# Refining a minibinder against a cyanobacterial dehydrogenase domain

The binder covers a surface formed by the target's N-terminal strand and a neighboring helix, with hydrophobic side chains between them and a few polar ones at the rim. The target is a glucose-6-phosphate dehydrogenase NAD-binding domain-containing protein from Oscillatoriales, and the binder has 72 residues.

Target sequence: MAKTLILHGSSGDLSQRQILPALLILHKTGQLNSMKIIALAMEPWDTDTFASKMWEAMLAKNSVPKGYTESDWLDFVQEKVLYMNLNLEVSDEKQVA

Starting binder: SELLAKLFKKAFDSPKNGSIIVPDENDPSGDTIFKIRLIPDGDTIHLLAEVLSKDDPEFEKYKDSPGTLVFN

Backbone model:
Amino acid sequence: MAKTLILHGSSGDLSQRQILPALLILHKTGQLNSMKIIALAMEPWDTDTFASKMWEAMLAKNSVPKGYTESDWLDFVQEKVLYMNLNLEVSDEKQVA
Amino acid sequence: SELLAKLFKKAFDSPKNGSIIVPDENDPSGDTIFKIRLIPDGDTIHLLAEVLSKDDPEFEKYKDSPGTLVFN
């Protein structure tokens, strides 16, 4: 089983409508095991902001799996997801430190 | 989402170059589908997603395959 998933375009429409809901199902049913997810995109967010933005997006698109709650989603993100911003301006600031 | 979760599980358990083809459920015309590329690299797997419209040359190749995992 893969140990790391790199999700490119993690903040985009397909991620909101299809990919993140499916990964949430896998987490809640215990099927991700030890796998971790690196969510890549261009927005200048931290992981907590990614979580709230994607929850809002999934609600707006009616893609939250039936019977799943915001608590389920936040537990999933906290345990499994690291958001990484690909914006070069943010990367340059981190490199200076 | 339940079908995609099953296809992801299959793909993650045995990582290979391939694609998952899913319908665009928000396009009732049937003119678009989603293709999720699976690119393994050691213990890591990359997911790269794209929309295939009816005008895309690859659309005809996959239009009858929604809900499948295809290995290269």
């Amino acid at each position: 089983m893969a140990k790391t998933l790199i999700l490119h375009g993690s903040s985009g429409d397909l991620s909101q409508r299809q990919i993140l809901p499916a990964l949430l199902i896998l987490h809640k049913t215990g099927q991700l095991n030890s796998m971790k997810i690196i969510a890549l995109a261009m927005e200048p967010w931290d992981t907590d902001t990614f979580a709230s933005k994607m929850w809002e997006a999934m609600l707006a698109k009616n893609s939250v799996p039936k019977g799943y709650t915001e608590s389920d989603w936040l537990d999933f993100v906290q345990e499994k997801v690291l958001y990484m911003n690909l914006n070069l301006e943010v990367s340059d600031e981190k490199q200076v430190a | 989402s339940e079908l995609l979760a099953k296809l992801f599980k299959k793909a993650f358990d045995s990582p290979k170059n391939g694609s998952i083809i899913v319908p665009d459920e928000n396009d009732p015309s049937g003119d678009t589908i989603f293709k999720i590329r699976l690119i393994p690299d050691g213990d890591t797997i990359h997911l790269l997603a794209e929309v295939l419209s009816k005008d895309d040359p690859e659309f005809e190749k996959y239009k009858d395959s929604p809900g499948t995992l295809v290995f290269n």

At the outset, the binder's first helix lies against target residues from Gln18 to Leu26. Its third strand pairs with the target's strand through backbone hydrogen bonds, and its Asp24 forms a salt bridge with target Arg17.

All structures and effects described here are computed, not measured. Each trial mutates the current lead, which is replaced only when predicted binding improves. Residues belong to the binder unless marked as the target's.

## Trial 1: A5P/I36E/E50D

Helical Ala5 rests on target Ala22, Ile25 and Leu26, Ile36 meets target Ile19, and Glu50 grazes target Leu14. Computed binding holds steady. Pro5 keeps alanine's contacts, perhaps because proline is tolerated near the start of a helix. Glu36 only brushes target Gln18 and Ile19, but Leu47 now reaches the latter and may compensate.

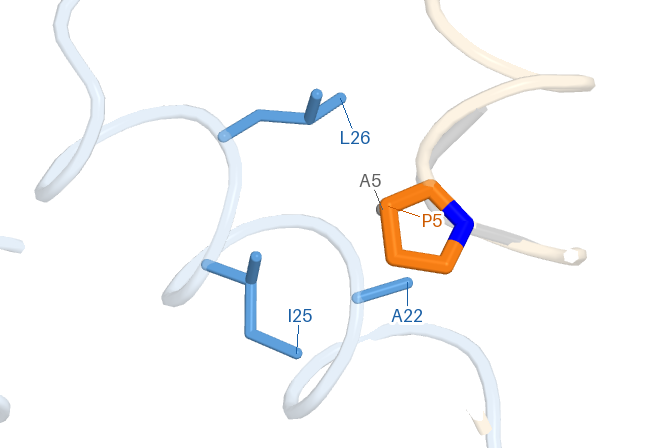
A5P beside target Ala22, Ile25 and Leu26, with the old side chain in gray, the new one in orange and target residues in blue. Throughout, dashed lines are the polar contacts of just the one model drawn; only those that persist from model to model count as bonds in the text.

## Trial 2: L48F

Leu48, on the pairing strand, lies against target His8. With phenylalanine there, predicted binding is essentially unchanged. The ring meets the same histidine, while Ile36, His46 and Leu47 each lose a packing contact.

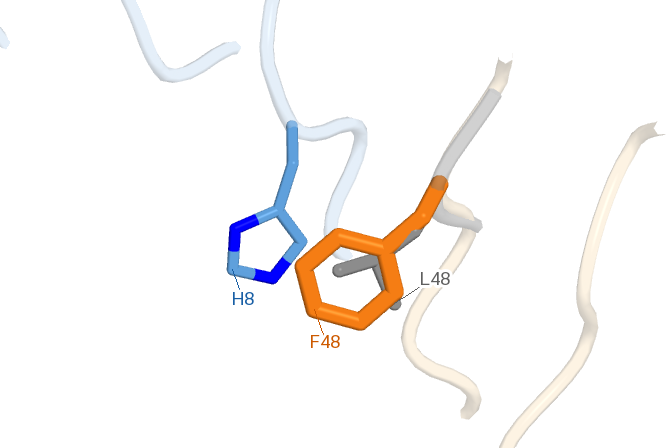
L48F next to target His8.

## Trial 3: S1Q/F8L/T44I

Ser1 skims the target helix, Phe8 nestles against target Ile19, Ala22 and Leu23, and Thr44 touches target Thr4 and Ile6. Computed binding goes down. Gln1 gains a hydrogen bond to the backbone of target Ser63, but Leu8 hardly reaches the helix, Ile44 keeps only target Ile6, and the Asp24 salt bridge disappears. Losing the aromatic ring is one plausible cause.

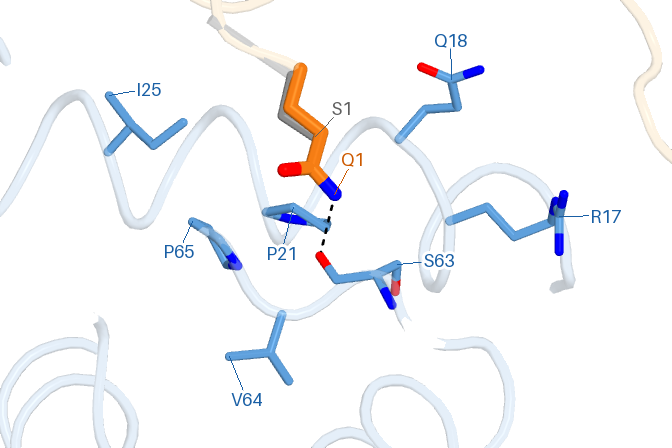
S1Q with target Pro21, Ser63 and nearby residues.

## Trial 4: G18S/E25D/F34I

Gly18 has no lasting target contact, Glu25 grazes target Arg17 and Gln18, and Phe34, on the second strand, covers those two and target Leu14. Predicted binding is stronger, and this becomes the current lead.

Ser18 and Asp25 add no direct contacts. Ile34 keeps target Leu14 and Gln18, while Leu47 gains target Ile19 and Val51 gains target Leu14. The smaller, strand-favoring isoleucine may let the sheet settle closer, though its effect is not isolated.

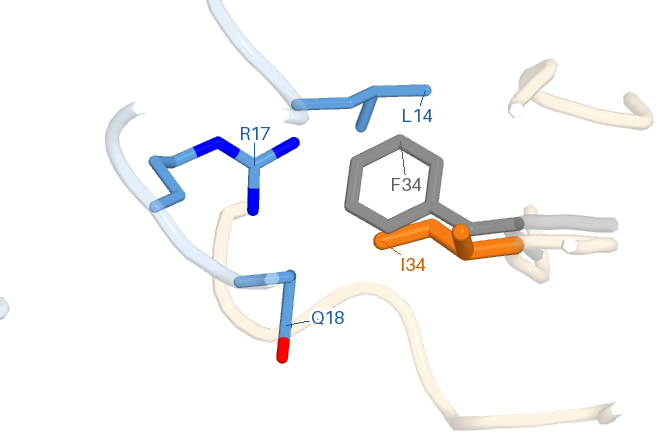
F34I among target Leu14, Arg17 and Gln18.

## Trial 5: D43K/L47F/A49W

Asp43 and Leu47 both hydrogen-bond to the target strand's backbone. Leu47 also contacts target Leu5 and Ile19, and Ala49 sits against target Leu14. Computed binding goes down sharply.

The pairing survives, and Trp49 even adds a backbone hydrogen bond at target His8. However, Phe47 trades target Ile19 for Leu7, and Ile34 and Val51 each lose a contact. Two bulkier side chains may crowd the interface, and Lys43 brings positive charge beside target Lys3.

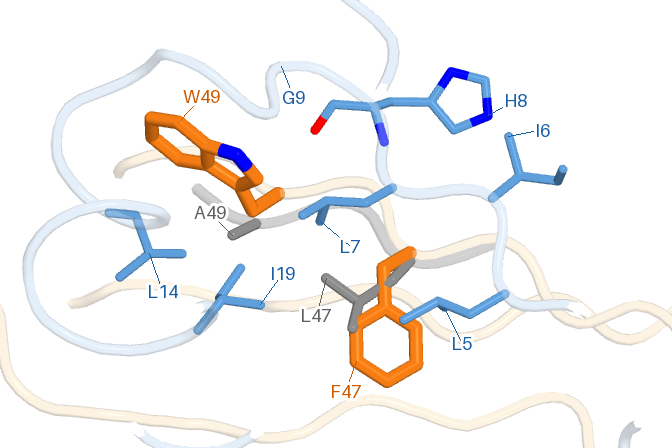
L47F and A49W near target Leu5, Leu7, His8, Leu14 and Ile19.

## Trial 6: F12W

Phe12, on the first helix, fills a hydrophobic pocket of target Met1, Leu5, Leu23, Leu26, Leu32 and Met35. This single mutation makes predicted binding weaker. Tryptophan loses target Met1 and Leu5, suggesting that its larger ring cannot sit as phenylalanine does.

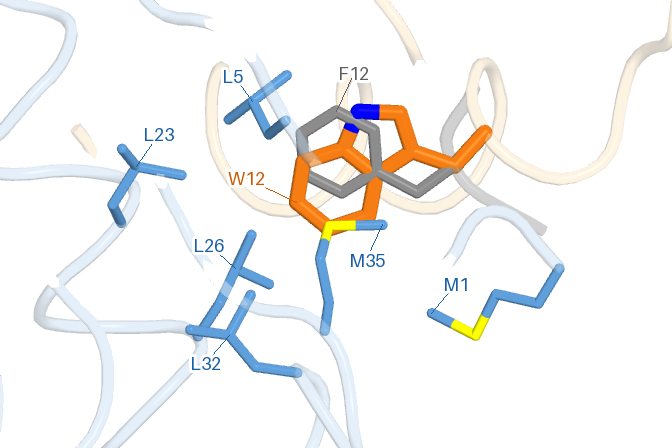
F12W amid target Met1, Leu5, Leu23, Leu26, Leu32 and Met35.

## Trial 7: E2G/F12L/P23S

Phe12 is replaced again, along with Glu2 and Pro23, which only brush target Ile25 and Gln18, respectively. Computed binding stays about level. Leu12 retains just target Met35 from the pocket, so the contacts do not explain why the design holds up.

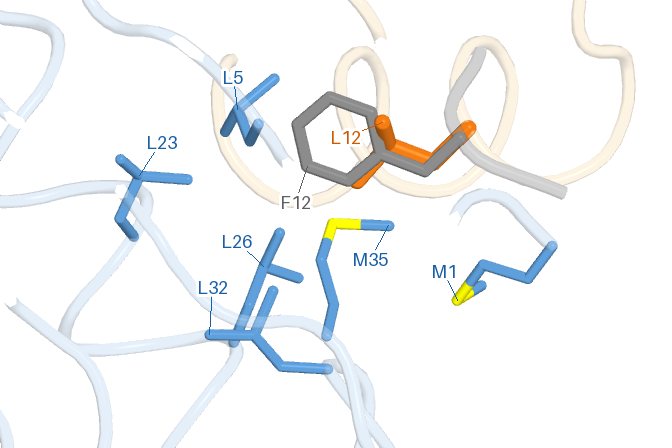
F12L with target Met35 and the surrounding Leu5, Leu23 and Leu26.

## Trial 8: V22L

Val22, on the first strand, makes no consistent contact with the target. Computed binding goes up, making this the current lead. Leu22 just reaches target Gln18, and Asp25 gains a hydrogen bond to that glutamine. The longer side chain may help position the adjoining loop.

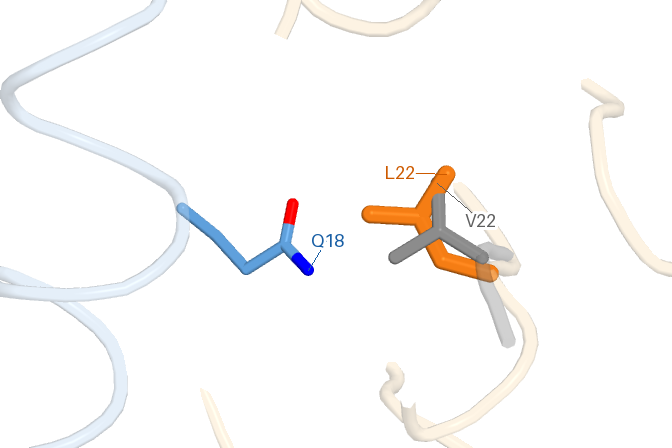
V22L beside target Gln18.

## Trial 9: I34F/L47I/E50T

Ile34 touches target Leu14 and Gln18, Leu47 touches target Leu5 and Ile19, and Glu50 skims target Leu14. The variant's predicted binding is weaker. Phe34 again covers target Arg17, while Asp25 loses a salt bridge to it. Ile47, like Phe47 earlier, exchanges target Ile19 for Leu7. Either shift could be responsible.

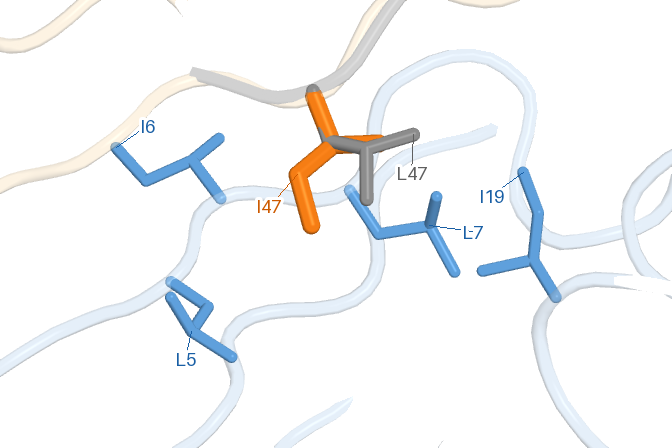
L47I with target Leu5, Ile6, Leu7 and Ile19.

## Trial 10: I36A

Ile36 extends from the second strand to target Ile19. When it is shortened to alanine, computed binding goes down. Ala36 no longer reaches the target and probably leaves a gap. The glutamate tolerated in trial 1 was at least long enough to graze this spot.

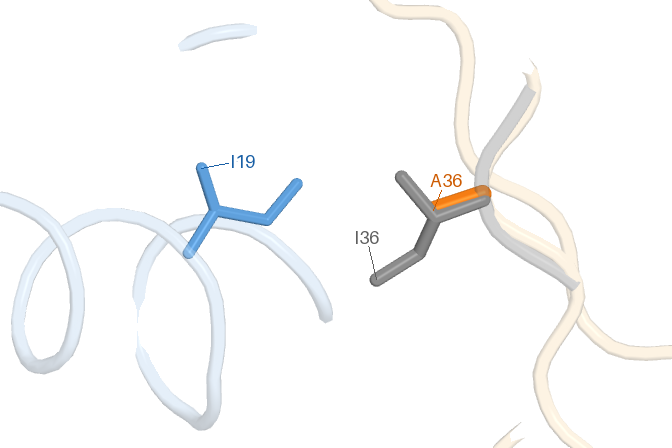
I36A opposite target Ile19.

## Trial 11: L48F

This mutation returns on the current lead, where Leu48 still lies against target His8. Predicted binding shows no real change. Phe48 keeps that contact and disturbs no others, so the site appears to accept either residue.

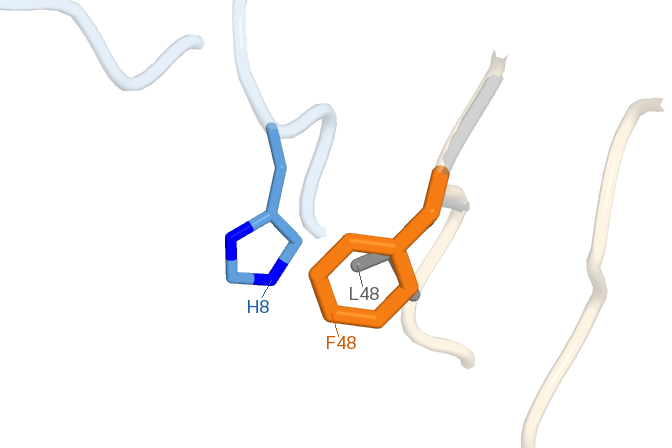
L48F alongside target His8.

## Trial 12: S1N/K9R/F12L

Ser1 skims the target helix, Lys9 reaches target Met1 and Gln31, and Phe12 occupies its pocket. Together the mutations leave predicted binding weaker. Asn1 touches target Pro21, but Arg9 loses target Met1, Leu12 again keeps only target Met35, and Asp25 loses its hydrogen bond. An underfilled pocket may contribute, but leucine was tolerated in trial 7, so it cannot take sole blame.

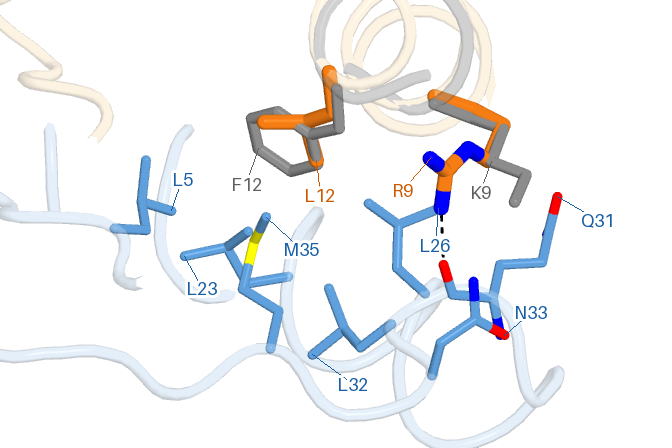
F12L and K9R near target Leu23, Leu26, Gln31 and Met35.

## Trial 13: T44N/A49Q/E50Y

Along the pairing strand, Thr44 contacts target Thr4 and Ile6, Ala49 contacts target Leu14, and Glu50 grazes that leucine. Computed binding goes down.

Gln49 forms hydrogen bonds with target Ser15 and the backbone of target His8 and Gly9. Yet Ile34 and Val51 lose the same contacts as they did with Trp49, hinting that a large residue here displaces its neighbors. Asn44 also loses target Thr4, and Tyr50 makes no lasting contact.

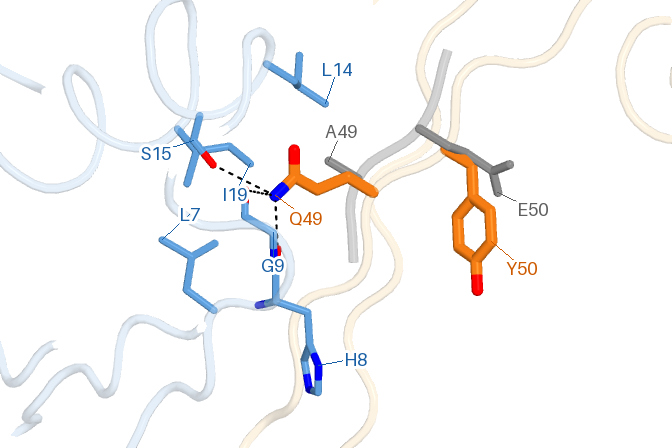
A49Q and E50Y near target His8, Gly9, Leu14, Ser15 and Ile19.

## Trial 14: F12W/P15I/D25E

Phe12 sits in the pocket, loop residue Pro15 is clear of the target, and Asp25 bonds to target Arg17 and Gln18. Predicted binding comes out weaker. Glu25 preserves both polar interactions, and Ile15 stays clear. Trp12 again misses target Met1 and Leu5 and, given trial 6, is the likeliest cause.

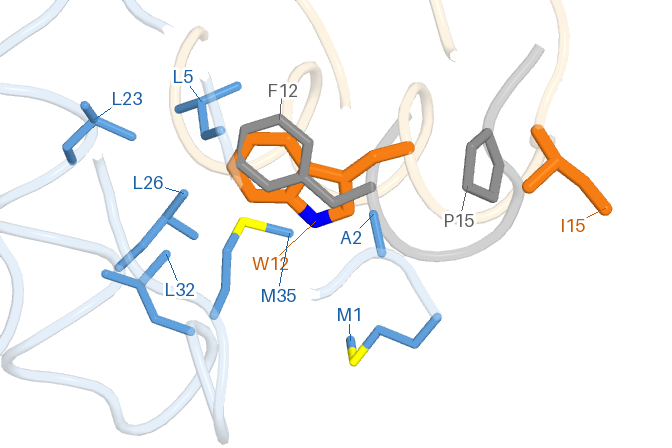
F12W and P15I with target Met1, Ala2, Leu5, Leu23 and Met35.

## Trial 15: F8Y/K9A/E50R

Phe8 contacts target Ile19, Ala22, Leu23 and Leu26, Lys9 reaches target Met1 and Gln31, and Glu50 brushes target Leu14. Computed binding goes down steeply. Tyr8 and Ile36 both lose target Ile19, Ala9 scarcely meets the target, and Arg50 remains peripheral. A hydroxyl in this hydrophobic patch could be costly, though the shortened lysine and the charge reversal may also matter.

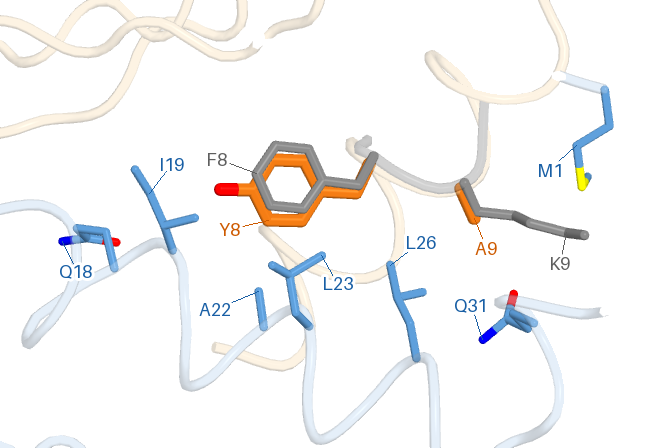
F8Y and K9A facing target Ile19, Ala22, Leu23, Leu26 and Gln31.

## Trial 16: P15G/L48F/P66V

Pro15 and Pro66 lie in loops without lasting target contacts, and Leu48 rests on target His8. Predicted binding is stronger, and the variant becomes the current lead.

Phe48 keeps the histidine contact, Leu22 settles onto target Gln18, and neither Gly15 nor Val66 engages the target. Since L48F alone made no difference, the proline replacements probably contribute, perhaps by relaxing the backbone. The contacts offer no clear explanation.

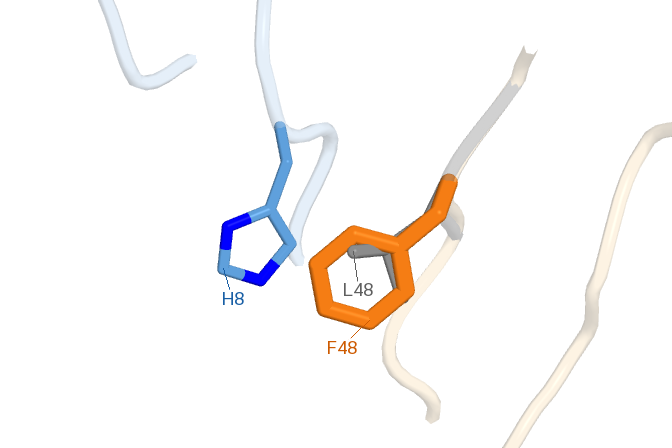
L48F against target His8.

## Trial 17: L22I/T44V/I45M

Leu22 touches target Gln18, Thr44 touches target Ile6, and Ile45 contacts target Ala2 and Leu5 while pairing with the target strand. Computed binding barely moves. Met45 gives up target Ala2, but these residues' other contacts persist, including the backbone hydrogen bonds. That may be why these modest swaps are tolerated.

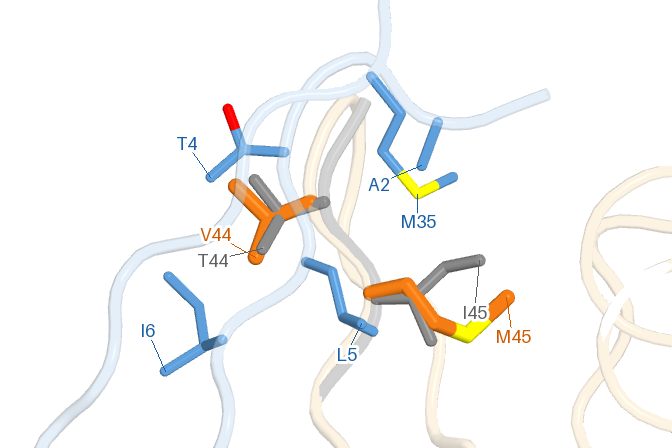
I45M and T44V along target Ala2, Thr4, Leu5 and Ile6.

## Trial 18: L4N/D13S/D24N

Leu4 lies on target Gln18 and Ala22, Asp13 grazes target Met1, and Asp24 forms its salt bridge with target Arg17. Predicted binding is much the same. Asn4 hydrogen-bonds to target Gln18 and Asn24 to target Arg17, while Ser13 stays marginal. At the rim, these hydrogen bonds may substitute for the lost packing and charge pairing.

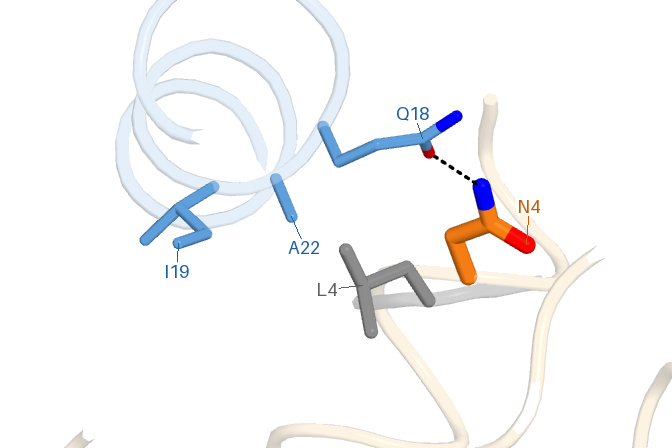
L4N beside target Gln18, Ile19 and Ala22.

## Trial 19: S1D/F12Y/D24N

Ser1 contacts target Pro21, Phe12 fills the pocket, and Asp24 pairs with target Arg17. Here computed binding goes down. Asp1 loses target Pro21, and Asn24 repeats the hydrogen bond tolerated in trial 18. Tyr12 bonds to the backbone of target Ala2 but leaves target Leu5, Leu23 and Leu26, suggesting that its hydroxyl draws the ring out of the pocket.

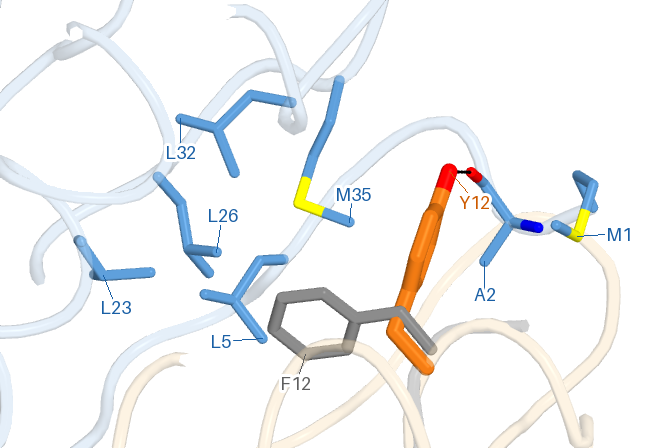
F12Y with target Met1, Ala2, Leu5, Leu23, Leu26 and Met35.

## The final design

The best design is the lead from trial 16, which carries P15G/G18S/V22L/E25D/F34I/L48F/P66V. Its predicted binding is far stronger than the starting binder's, and its interface is modelled with confidence.

Final binder: SELLAKLFKKAFDSGKNSSIILPDDNDPSGDTIIKIRLIPDGDTIHLFAEVLSKDDPEFEKYKDSVGTLVFN

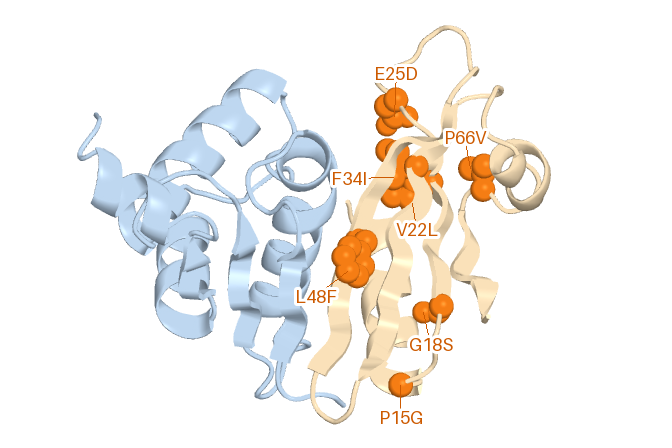
The final complex, with the target in pale blue, the binder in pale orange and the side chains that differ from the start as orange spheres.

## What this target wants from a binder

The predictions favor a strand, residues 43 to 47, that pairs with the target's backbone from Lys3 to His8, beside a helix that covers the target's hydrophobic patch. On that helix, phenylalanine is favored at positions 8 and 12. Tryptophan at 12 weakens predicted binding by itself, and leucine there gives mixed results. Tyrosine at either position, and leucine at 8, appear only in poorer combinations.

Around target Leu14, Gln18 and Ile19, the modelled preference is for medium aliphatic side chains: leucine at 22 and 47, and isoleucine at 34 and 36, with a small alanine at 49. Single mutations support this at 22 and 36, while the rest is inferred from combinations. The predictions argue against trimming position 36 to alanine or enlarging position 49, even to gain hydrogen bonds.

The rim appears more forgiving. Position 24 can meet target Arg17 with aspartate or asparagine, position 4 can be polar, and position 48 accepts leucine or phenylalanine against target His8. Loop positions such as 15 and 66 may also influence predicted binding without touching the target.